Our target is the calcium-binding protein of Schistosoma mansoni.

Its sequence: MVNRTEAAQLLKHLDRDKSGKISSQELMEFLHTVNCPFKKEQVEKFIKQHDKDGDGQLNTDELLDVLCS

The starting nanobody, numbered sequentially along the chain: EVQLLESGGGEVQPGGSLRLSCAASGFTSHFSIESWYRQAPGKQREWVSTIMSASLFSYAESVKGRFTISRDNAKNTLYLQMSSLRAEDTAVYYCAKYTFTFDPSSGSLRPYQYWGQGTLVTVKP

Predicted starting complex, target first:
């Protein structure tokens, strides 16, 4: 099971603007970097399902929930 | 030492089914993005499918509806269920794992992509 330390490391790796959160655009750019093209709608729906505060982004705890789903 | 080991390849008639497995060992991080790629003779390696979580996965258009990616985290094993196989699916199939590994040169955890050795799938006429 992915732990909180691993989720925090991933978020720091992906969080280019250092907001402490990851957007759907940042996640899509990362997935493109590893040659894993997802449709924008898939990623946006996925983030919305785990975005507890409704800001369209994921913090460390929300990212952990995603990785453990 | 880390290892990815594919199995389950073989010969199959058109319309047939195969399940490929990729057993992972020696990895310490539980985070991973896992993928299948394939390479037909004389062609470039092409992406087939990727899974990041049970709710986030994607497929190349050429295999959508015919192939299903899944993983069993308890067994550290990635699967590709292939059905309705066609001659153009003939290729060596590789699993890949993108994960964090300790890098002694930097003294920190860094992401790396690892590859298996491949398993051959042949779809006969």
């Amino acid at each position: 099971m992915v732990n909180r330390t691993e989720a925090a490391q991933l978020l720091k790796h992906l969080d280019r603007d250092k907001s402490g959160k990851i957007s759907s655009q940042e996640l899509m750019e990362f997935l493109h970097t590893v040659n894993c093209p997802f449709k924008k709608e898939q990623v946006e729906k996925f983030i919305k399902q785990h975005d507890k505060d409704g800001d369209g982004q994921l913090n460390t705890d929300e990212l952990l929930d995603v990785l453990c789903s | 030492e880390v290892q990815l080991l594919e199995s389950g390849g073989g010969e199959v008639q058109p319309g047939g089914s195969l399940r490929l497995s990729c057993a992972a060992s020696g990895f310490t991080s539980h985070f991973s993005i896992e993928s299948w790629y394939r390479q037909a003779p004389g062609k470039q390696r092409e992406w087939v499918s990727t899974i990041m979580s049970a709710s986030l996965f994607s497929y190349a258009e050429s295999v959508k509806g015919r192939f299903t990616i899944s993983r069993d985290n308890a067994k550290n094993t990635l699967y590709l269920q292939m059905s309705s196989l066609r001659a153009e699916d003939t290729a060596v199939y590789y699993c890949a794992k993108y994960t964090f590994t300790f890098d002694p040169s930097s003294g920190s955890l860094r992401p790396y992509q690892y590859w298996g050795q491949g398993t051959l799938v042949t779809v006969k006429p």

None of these binders has been made or tested, so every structure and outcome here is a prediction.

## Position 58

We evaluate S58A for its effect on binding, and the predicted call is neutral. The binder's Ser58, in CDR2, rests against target Phe38, and alanine does the same. The serine hydroxyl therefore seems to add little here. The starting design remains the running best.

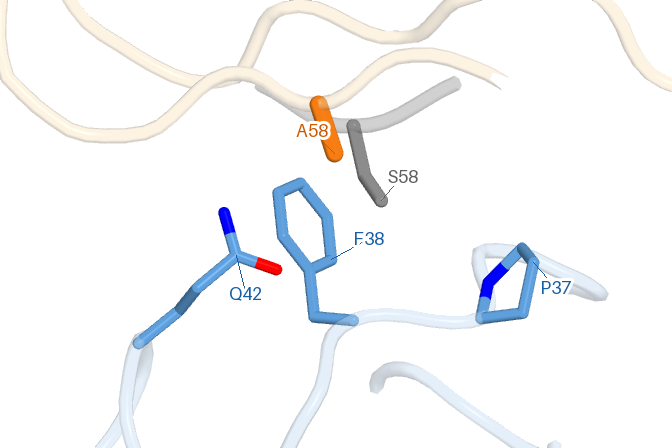
S58A beside target Pro37, Phe38 and Gln42, with the old side chain in gray, the new one in orange and the target's residues in blue. Only one of the repeated predictions is pictured each time, with dashes for its possible hydrogen bonds; the text follows the consensus of the predictions, so the two can differ.

## Position 107

Next is the G107D variant, and the computed verdict is an improved binder. Gly107, in CDR3, has no lasting contact with the target, whereas aspartate forms a salt bridge with target Lys12. That pairing of opposite charges is a likely source of the gain, although the packing also rearranges: binder Phe100 picks up target Phe30 and Val34, while binder Ile33 and Tyr98 let go of Phe30. We carry G107D forward.

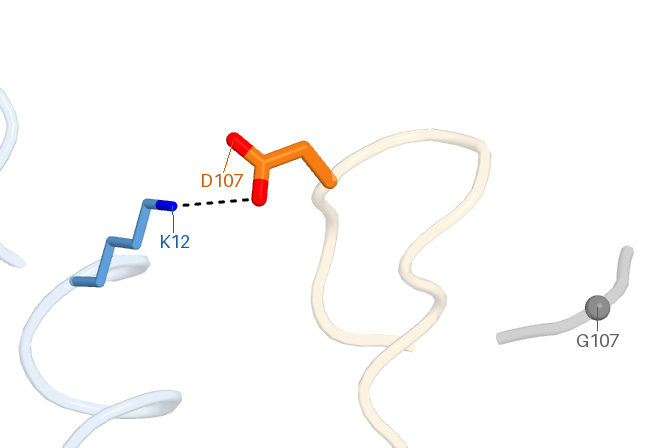
G107D and target Lys12, with the old binder laid onto the new pose.

## Positions 54 to 57

In this binder, A54R+S55Y+L56R+F57M is predicted to reduce binding sharply. In the running best, this stretch of CDR2 covers a largely aromatic patch: Ser55 meets target Phe46, and Leu56 lies against target Phe38, Gln42 and Phe46. The variant cannot be placed reliably, so we have no new contacts to inspect. A charged arginine may be a poor substitute for leucine among those rings, but we cannot single out any replacement. We keep none of them.

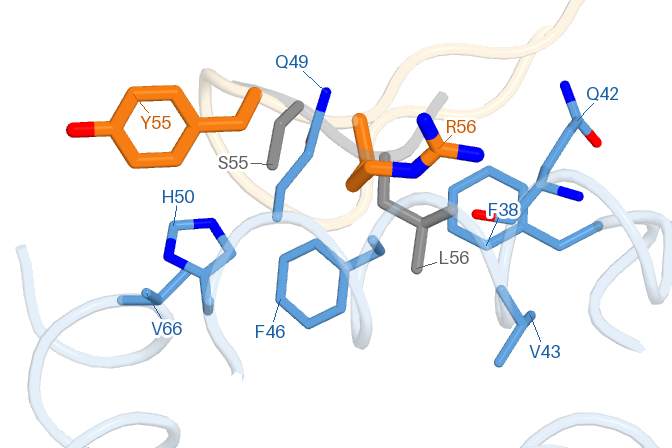
S55Y+L56R among target residues including Phe38, Gln42 and Phe46.

## Positions 31, 52, 58 and 111

We evaluate F31Y+M52V+S58F+P111I, and the predicted call is favorable. The binder shifts on the target. In CDR1, Tyr31 keeps phenylalanine's contacts with target Leu10 and Leu67, adds Val2 and Ala7, and hydrogen-bonds through its backbone to target Glu6. In CDR2, Phe58 gives up serine's hydrogen bond to the backbone of target Pro37, but its ring reaches beyond target Phe38 to Leu31 and Gln42.

The binder's Val52 and Ile111 only graze the surface, where Met52 and Pro111 sat against target Leu31 and Val34, respectively. Broader aromatic packing is thus a plausible explanation, though the credit belongs to the group. This variant becomes the running best.

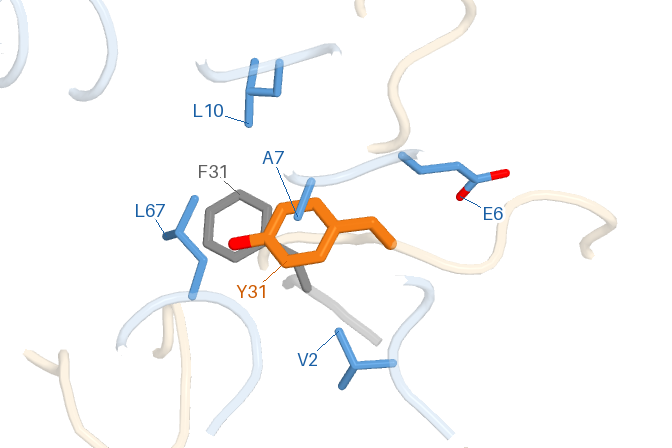
F31Y with target Val2, Glu6, Ala7, Leu10 and Leu67.

## The ring at position 58

For the F58Y variant, the computed verdict is an impaired binder. Tyrosine still meets target Phe38 and Gln42, and it even gains a hydrogen bond to the Gln42 backbone, but it loses target Leu31. The new polar bond apparently does not repay the cost of fitting a hydroxyl into this mostly hydrophobic site. We stay with Phe58.

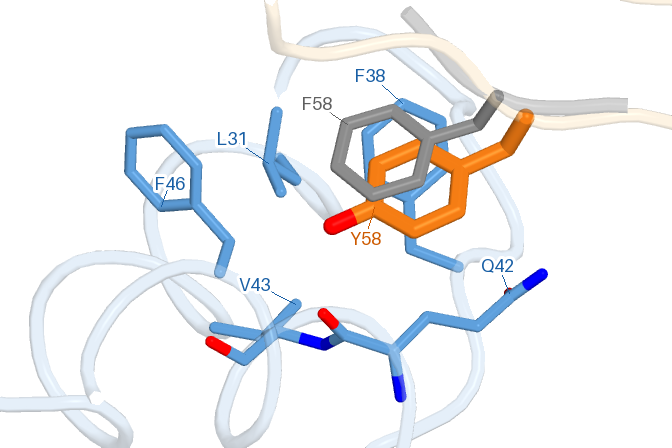
F58Y among target residues including Leu31, Phe38 and Gln42.

## Positions 31, 53, 98 and 102

Here, Y31N+S53T+Y98I+F102H is expected to reduce binding greatly. No dependable structure emerges, so we can only ask what the old residues provide. The binder's Tyr31 and Phe102 both lie against target Leu10, its Tyr98 touches target Val34 and hydrogen-bonds to that residue's backbone, and its Ser53 bonds to target Val66 and Ser69. Exchanging several large rings for smaller side chains at once probably removes too much packing. The running best stands.

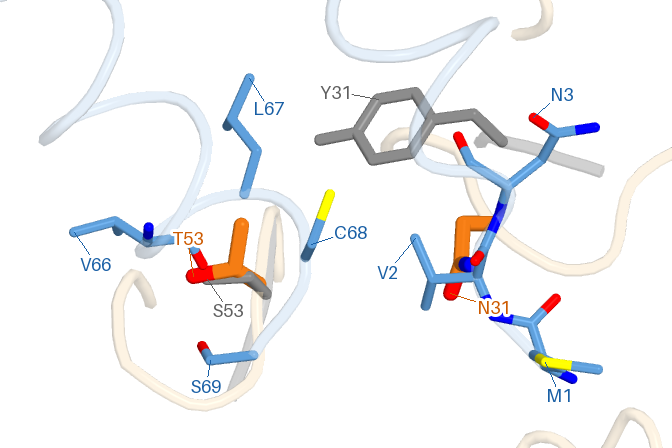
Y31N+S53T, laid onto the earlier design's pose, with target Met1 to Asn3 and Val66 to Ser69.

## Position 54

When we evaluate A54Y, the predicted call is unfavorable. Ala54, in CDR2, touches Ser69 at the end of the target chain, and the much larger tyrosine finds only that same partner. Elsewhere, binder Phe58 actually gains target Val43, so the contacts do not explain the decline. Alanine stays in the running best.

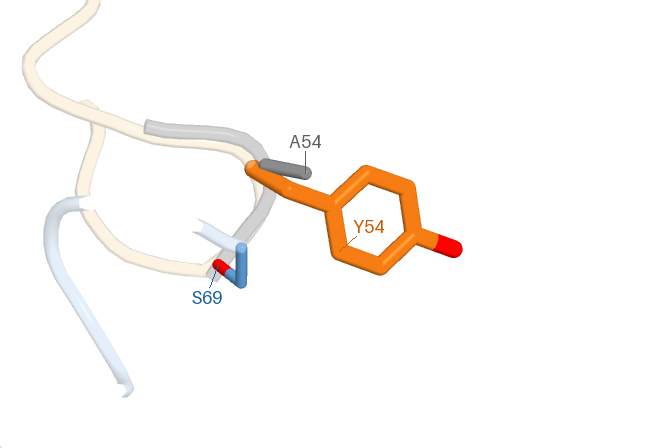
A54Y next to target Ser69.

## Positions 53, 58, 100 and 102

Now take S53R+F58W+F100M+F102P, where the computed verdict is a severely impaired binder. In the running best, Phe58 fits against target Leu31, Phe38 and Gln42. In CDR3, Phe100 covers target Phe30 and Val34, and Phe102 covers target Gln9 and Leu10. The variant's placement is too uncertain to give new contacts. Arginine and tryptophan may crowd their sites, while methionine and proline remove flat packing surfaces, but we cannot separate these effects. We set the variant aside.

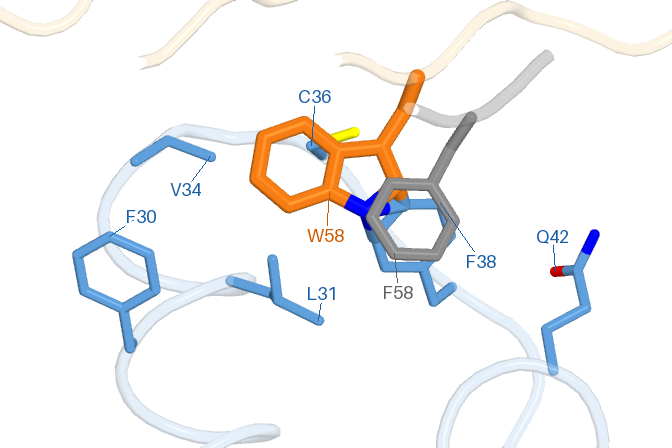
F58W with target residues including Leu31, Cys36, Phe38 and Gln42.

## Position 33

In this binder, I33V is predicted to boost binding. Ile33, in CDR1, contacts target Phe30. Valine is a carbon smaller, yet it contacts both target Phe30 and Val34. Meanwhile, binder Ser53 settles against target Val66, and the backbone of binder Phe57 hydrogen-bonds to target Gln42. Trimming a side chain may allow the neighboring loop to seat more closely. Val33 joins the running best.

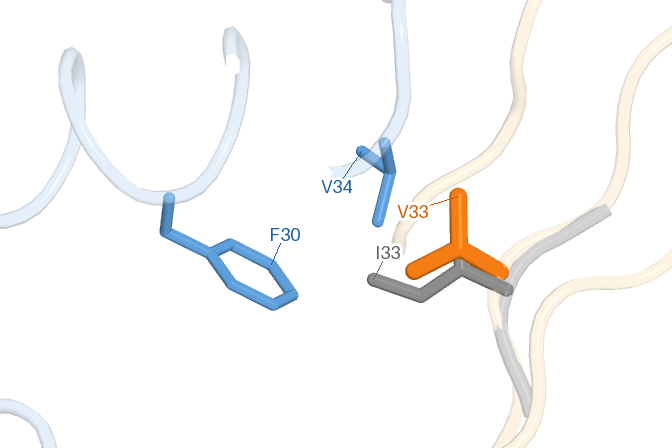
I33V beside target Phe30 and Val34.

## Positions 34, 53, 54 and 108

We evaluate E34W+S53A+A54P+S108P, and the prediction is favorable. In CDR2, Ala53 loses serine's hydrogen bond to the backbone of target Val66 but stays against Val66 and Leu67. Pro54 touches target Ser69, as alanine did. The new contacts come from the binder's framework, where Arg71 and Asn73 hydrogen-bond to the backbone of target Leu67 and Ser69, respectively.

Binder positions 34 and 108 have no persistent target contact before or after. The prolines may stiffen their loops in a useful shape, but no replacement is tried alone, and we carry the whole set forward.

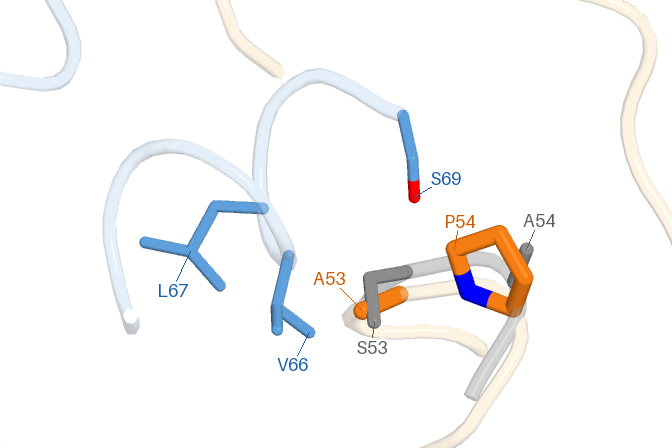
S53A+A54P alongside target Val66, Leu67 and Ser69.

## Positions 55, 58, 102 and 107

For the S55T+F58D+F102V+D107G variant, the modelled verdict is an impaired binder. Thr55 improves on serine's glancing contact, resting on target Phe46 and hydrogen-bonding to His50. Asp58 bonds to the backbone of target Lys39, but gives up the ring's contacts with target Leu31, Cys36 and Val43. Val102 loses target Leu10. Binder Asp107 by now only brushes target His13, so glycine is not removing the earlier salt bridge. New hydrogen bonds again seem unable to make up for lost hydrophobic packing, and the running best is unchanged.

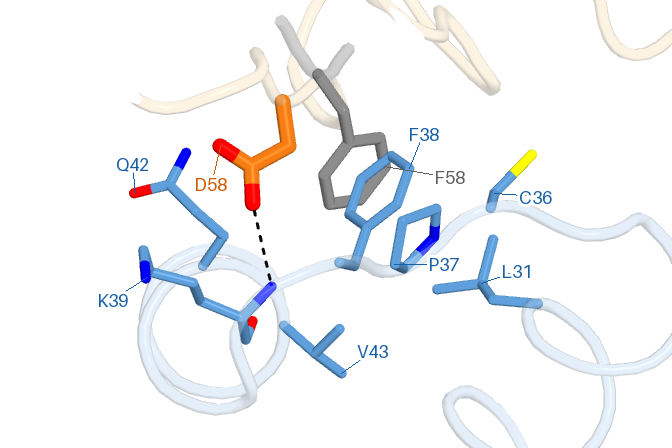
F58D among target residues including Leu31, Cys36, Phe38, Lys39 and Val43.

## Positions 56, 98, 102 and 111

In this binder, L56I+Y98A+F102L+I111F is expected to reduce binding by a wide margin. The running best has Leu56 against target Phe46, Tyr98 hydrogen-bonded to target Val34 and Asn35, and Phe102 over target Gln9 and Leu10. Alanine offers neither tyrosine's ring nor its hydroxyl, which may be costly. With several replacements and no trustworthy model of the complex, that remains a guess. We adopt none of them.

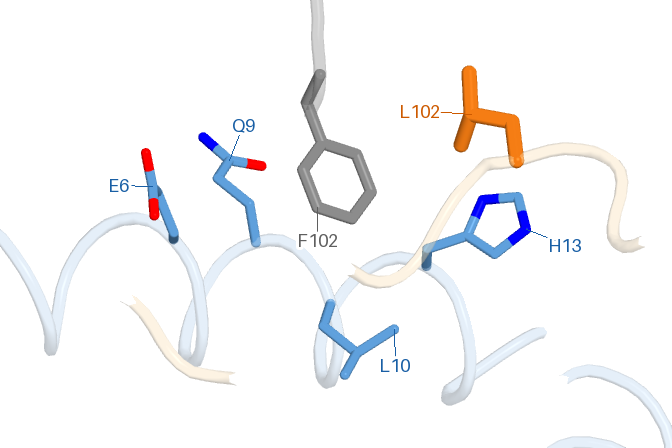
F102L, laid onto the earlier design's pose, with target Glu6, Gln9, Leu10 and His13.

## Positions 29, 31, 50 and 102

We evaluate S29M+Y31A+T50V+F102Y, and the predicted call is strongly unfavorable. Met29 finds target Met1 and Val2, and Val50 preserves threonine's contact with target Cys36. However, Ala31 retains only target Ala7, losing Leu10 and Leu67, and Tyr102 keeps target Gln9 but also loses Leu10. Uncovering those leucines is a reasonable explanation, though we cannot divide the cost among the replacements. We keep the running best.

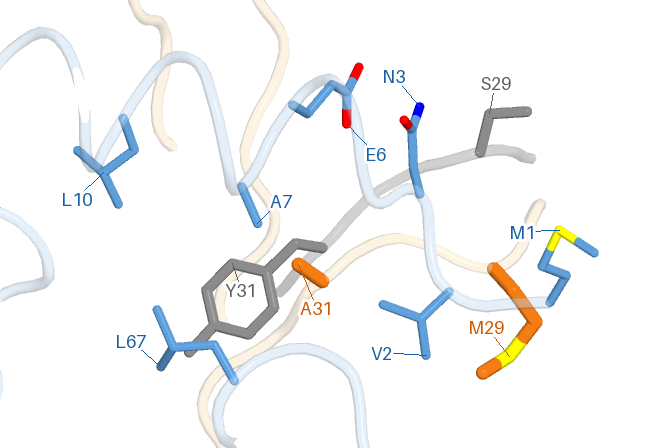
S29M+Y31A with target residues including Met1, Val2, Ala7, Leu10 and Leu67.

## Position 30

Next comes H30G, and the computed verdict is an impaired binder. His30, in CDR1, hydrogen-bonds to target Glu6 through its backbone, and glycine keeps that bond. The differences lie elsewhere: binder Tyr31 gains a hydrogen bond to the backbone of target Leu67, while binder Tyr98 loses its bond to that of target Val34. This exchange does not clearly explain the result, and glycine may simply make the loop too flexible. We retain His30.

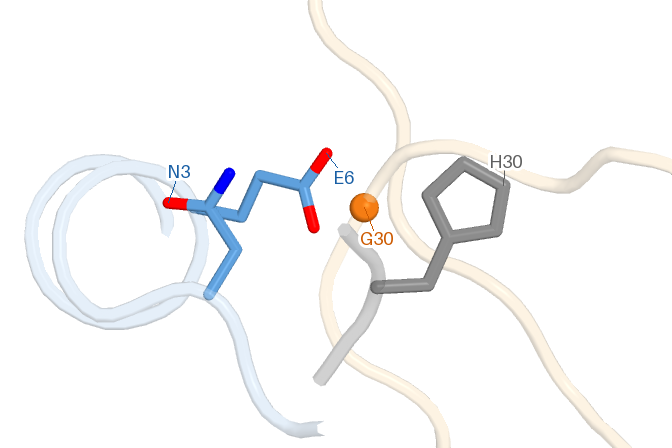
H30G near target Asn3 and Glu6.

## Positions 30, 31, 53 and 107

Here, H30G+Y31F+A53S+D107G is predicted to reduce binding. This time Gly30 loses the backbone hydrogen bond to target Glu6. Ser53 keeps target Val66 but loses Leu67, and Gly107 drops a faint contact with target His13. Phe31 retains all of tyrosine's packing and adds target Val2, which suggests that the hydroxyl is not needed for those contacts. The small losses may add up, and the running best stays as it is.

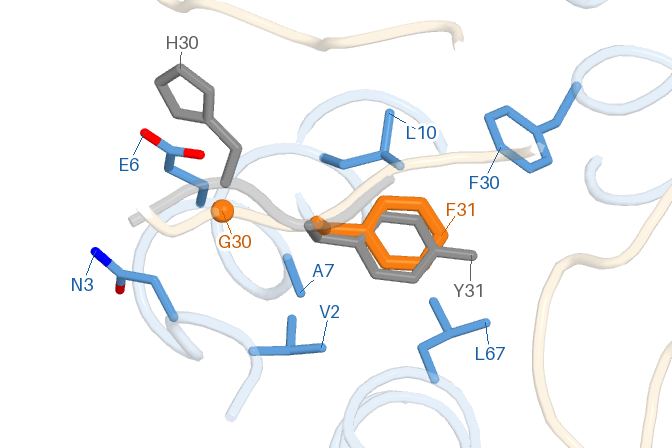
H30G+Y31F with target residues including Val2, Glu6, Leu10 and Leu67.

## Positions 31, 55, 98 and 102

We evaluate Y31V+S55T+Y98F+F102I, and the prediction is highly unfavorable. Val31 touches target Glu6, Ala7 and Leu10, but no longer reaches Leu67. Phe98 lies against target Val34 and Asn35 without the hydrogen bonds that tyrosine makes. Ile102 loses target Leu10, and Thr55 is as loosely engaged as serine. Shorter side chains and a missing hydroxyl may share the responsibility. We do not take this variant forward.

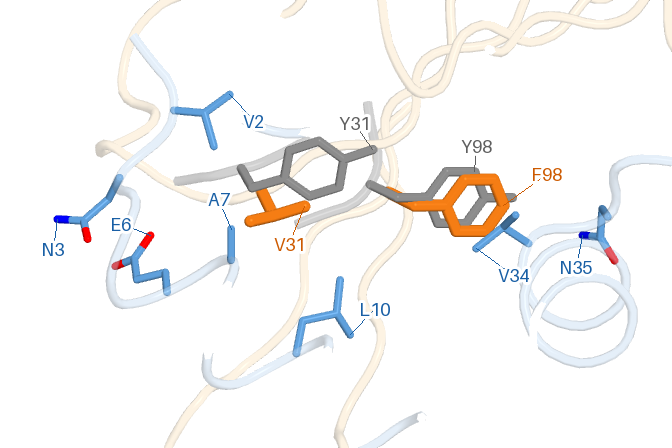
Y31V+Y98F with target residues including Ala7, Leu10, Val34 and Asn35.

## What this target wants

The best design overall carries F31Y+I33V+E34W+M52V+S53A+A54P+S58F+G107D+S108P+P111I. It is predicted to bind far better than the starting nanobody, and its interface is modelled with confidence.

Its sequence: EVQLLESGGGEVQPGGSLRLSCAASGFTSHYSVWSWYRQAPGKQREWVSTIVAPSLFFYAESVKGRFTISRDNAKNTLYLQMSSLRAEDTAVYYCAKYTFTFDPSSDPLRIYQYWGQGTLVTVKP

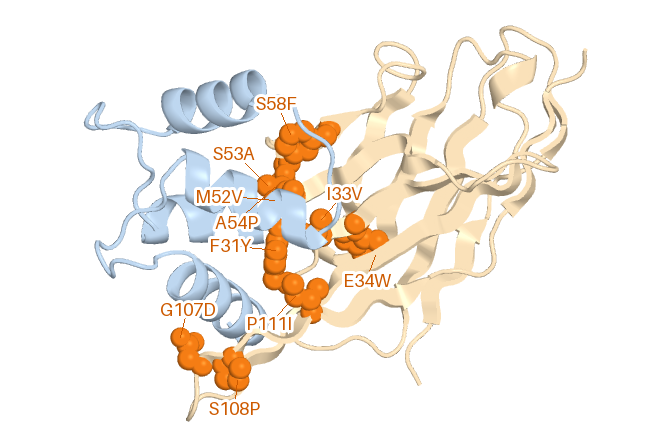
The whole final complex, with the target in pale blue, the binder in pale orange and the side chains that differ from the start as orange spheres.

The predictions favor aromatic side chains fitted to the target's hydrophobic patches. Binder Tyr31 spans target Ala7, Leu10 and Leu67, and binder Phe58 sits among target Leu31, Cys36, Phe38, Gln42 and Val43. In CDR3, Phe100 and Phe102 share target Leu10, while Tyr98 adds hydrogen bonds at target Val34 and Asn35. Among these positions, only 58 is probed alone, so the other preferences rest on grouped replacements.

Around the rings, the predictions favor compact binder residues: valine at 33 and, as part of a group, alanine at 53 and proline at 54, with framework Arg71 and Asn73 holding the end of the target's backbone. They also favor aspartate at binder position 107, although its salt bridge does not persist.

On the binder, they argue against tyrosine at 54 or 58, glycine at 30, and combinations that strip the large rings from 31, 98 or 102. Above all, they discourage giving up hydrophobic packing on this target in exchange for an extra hydrogen bond.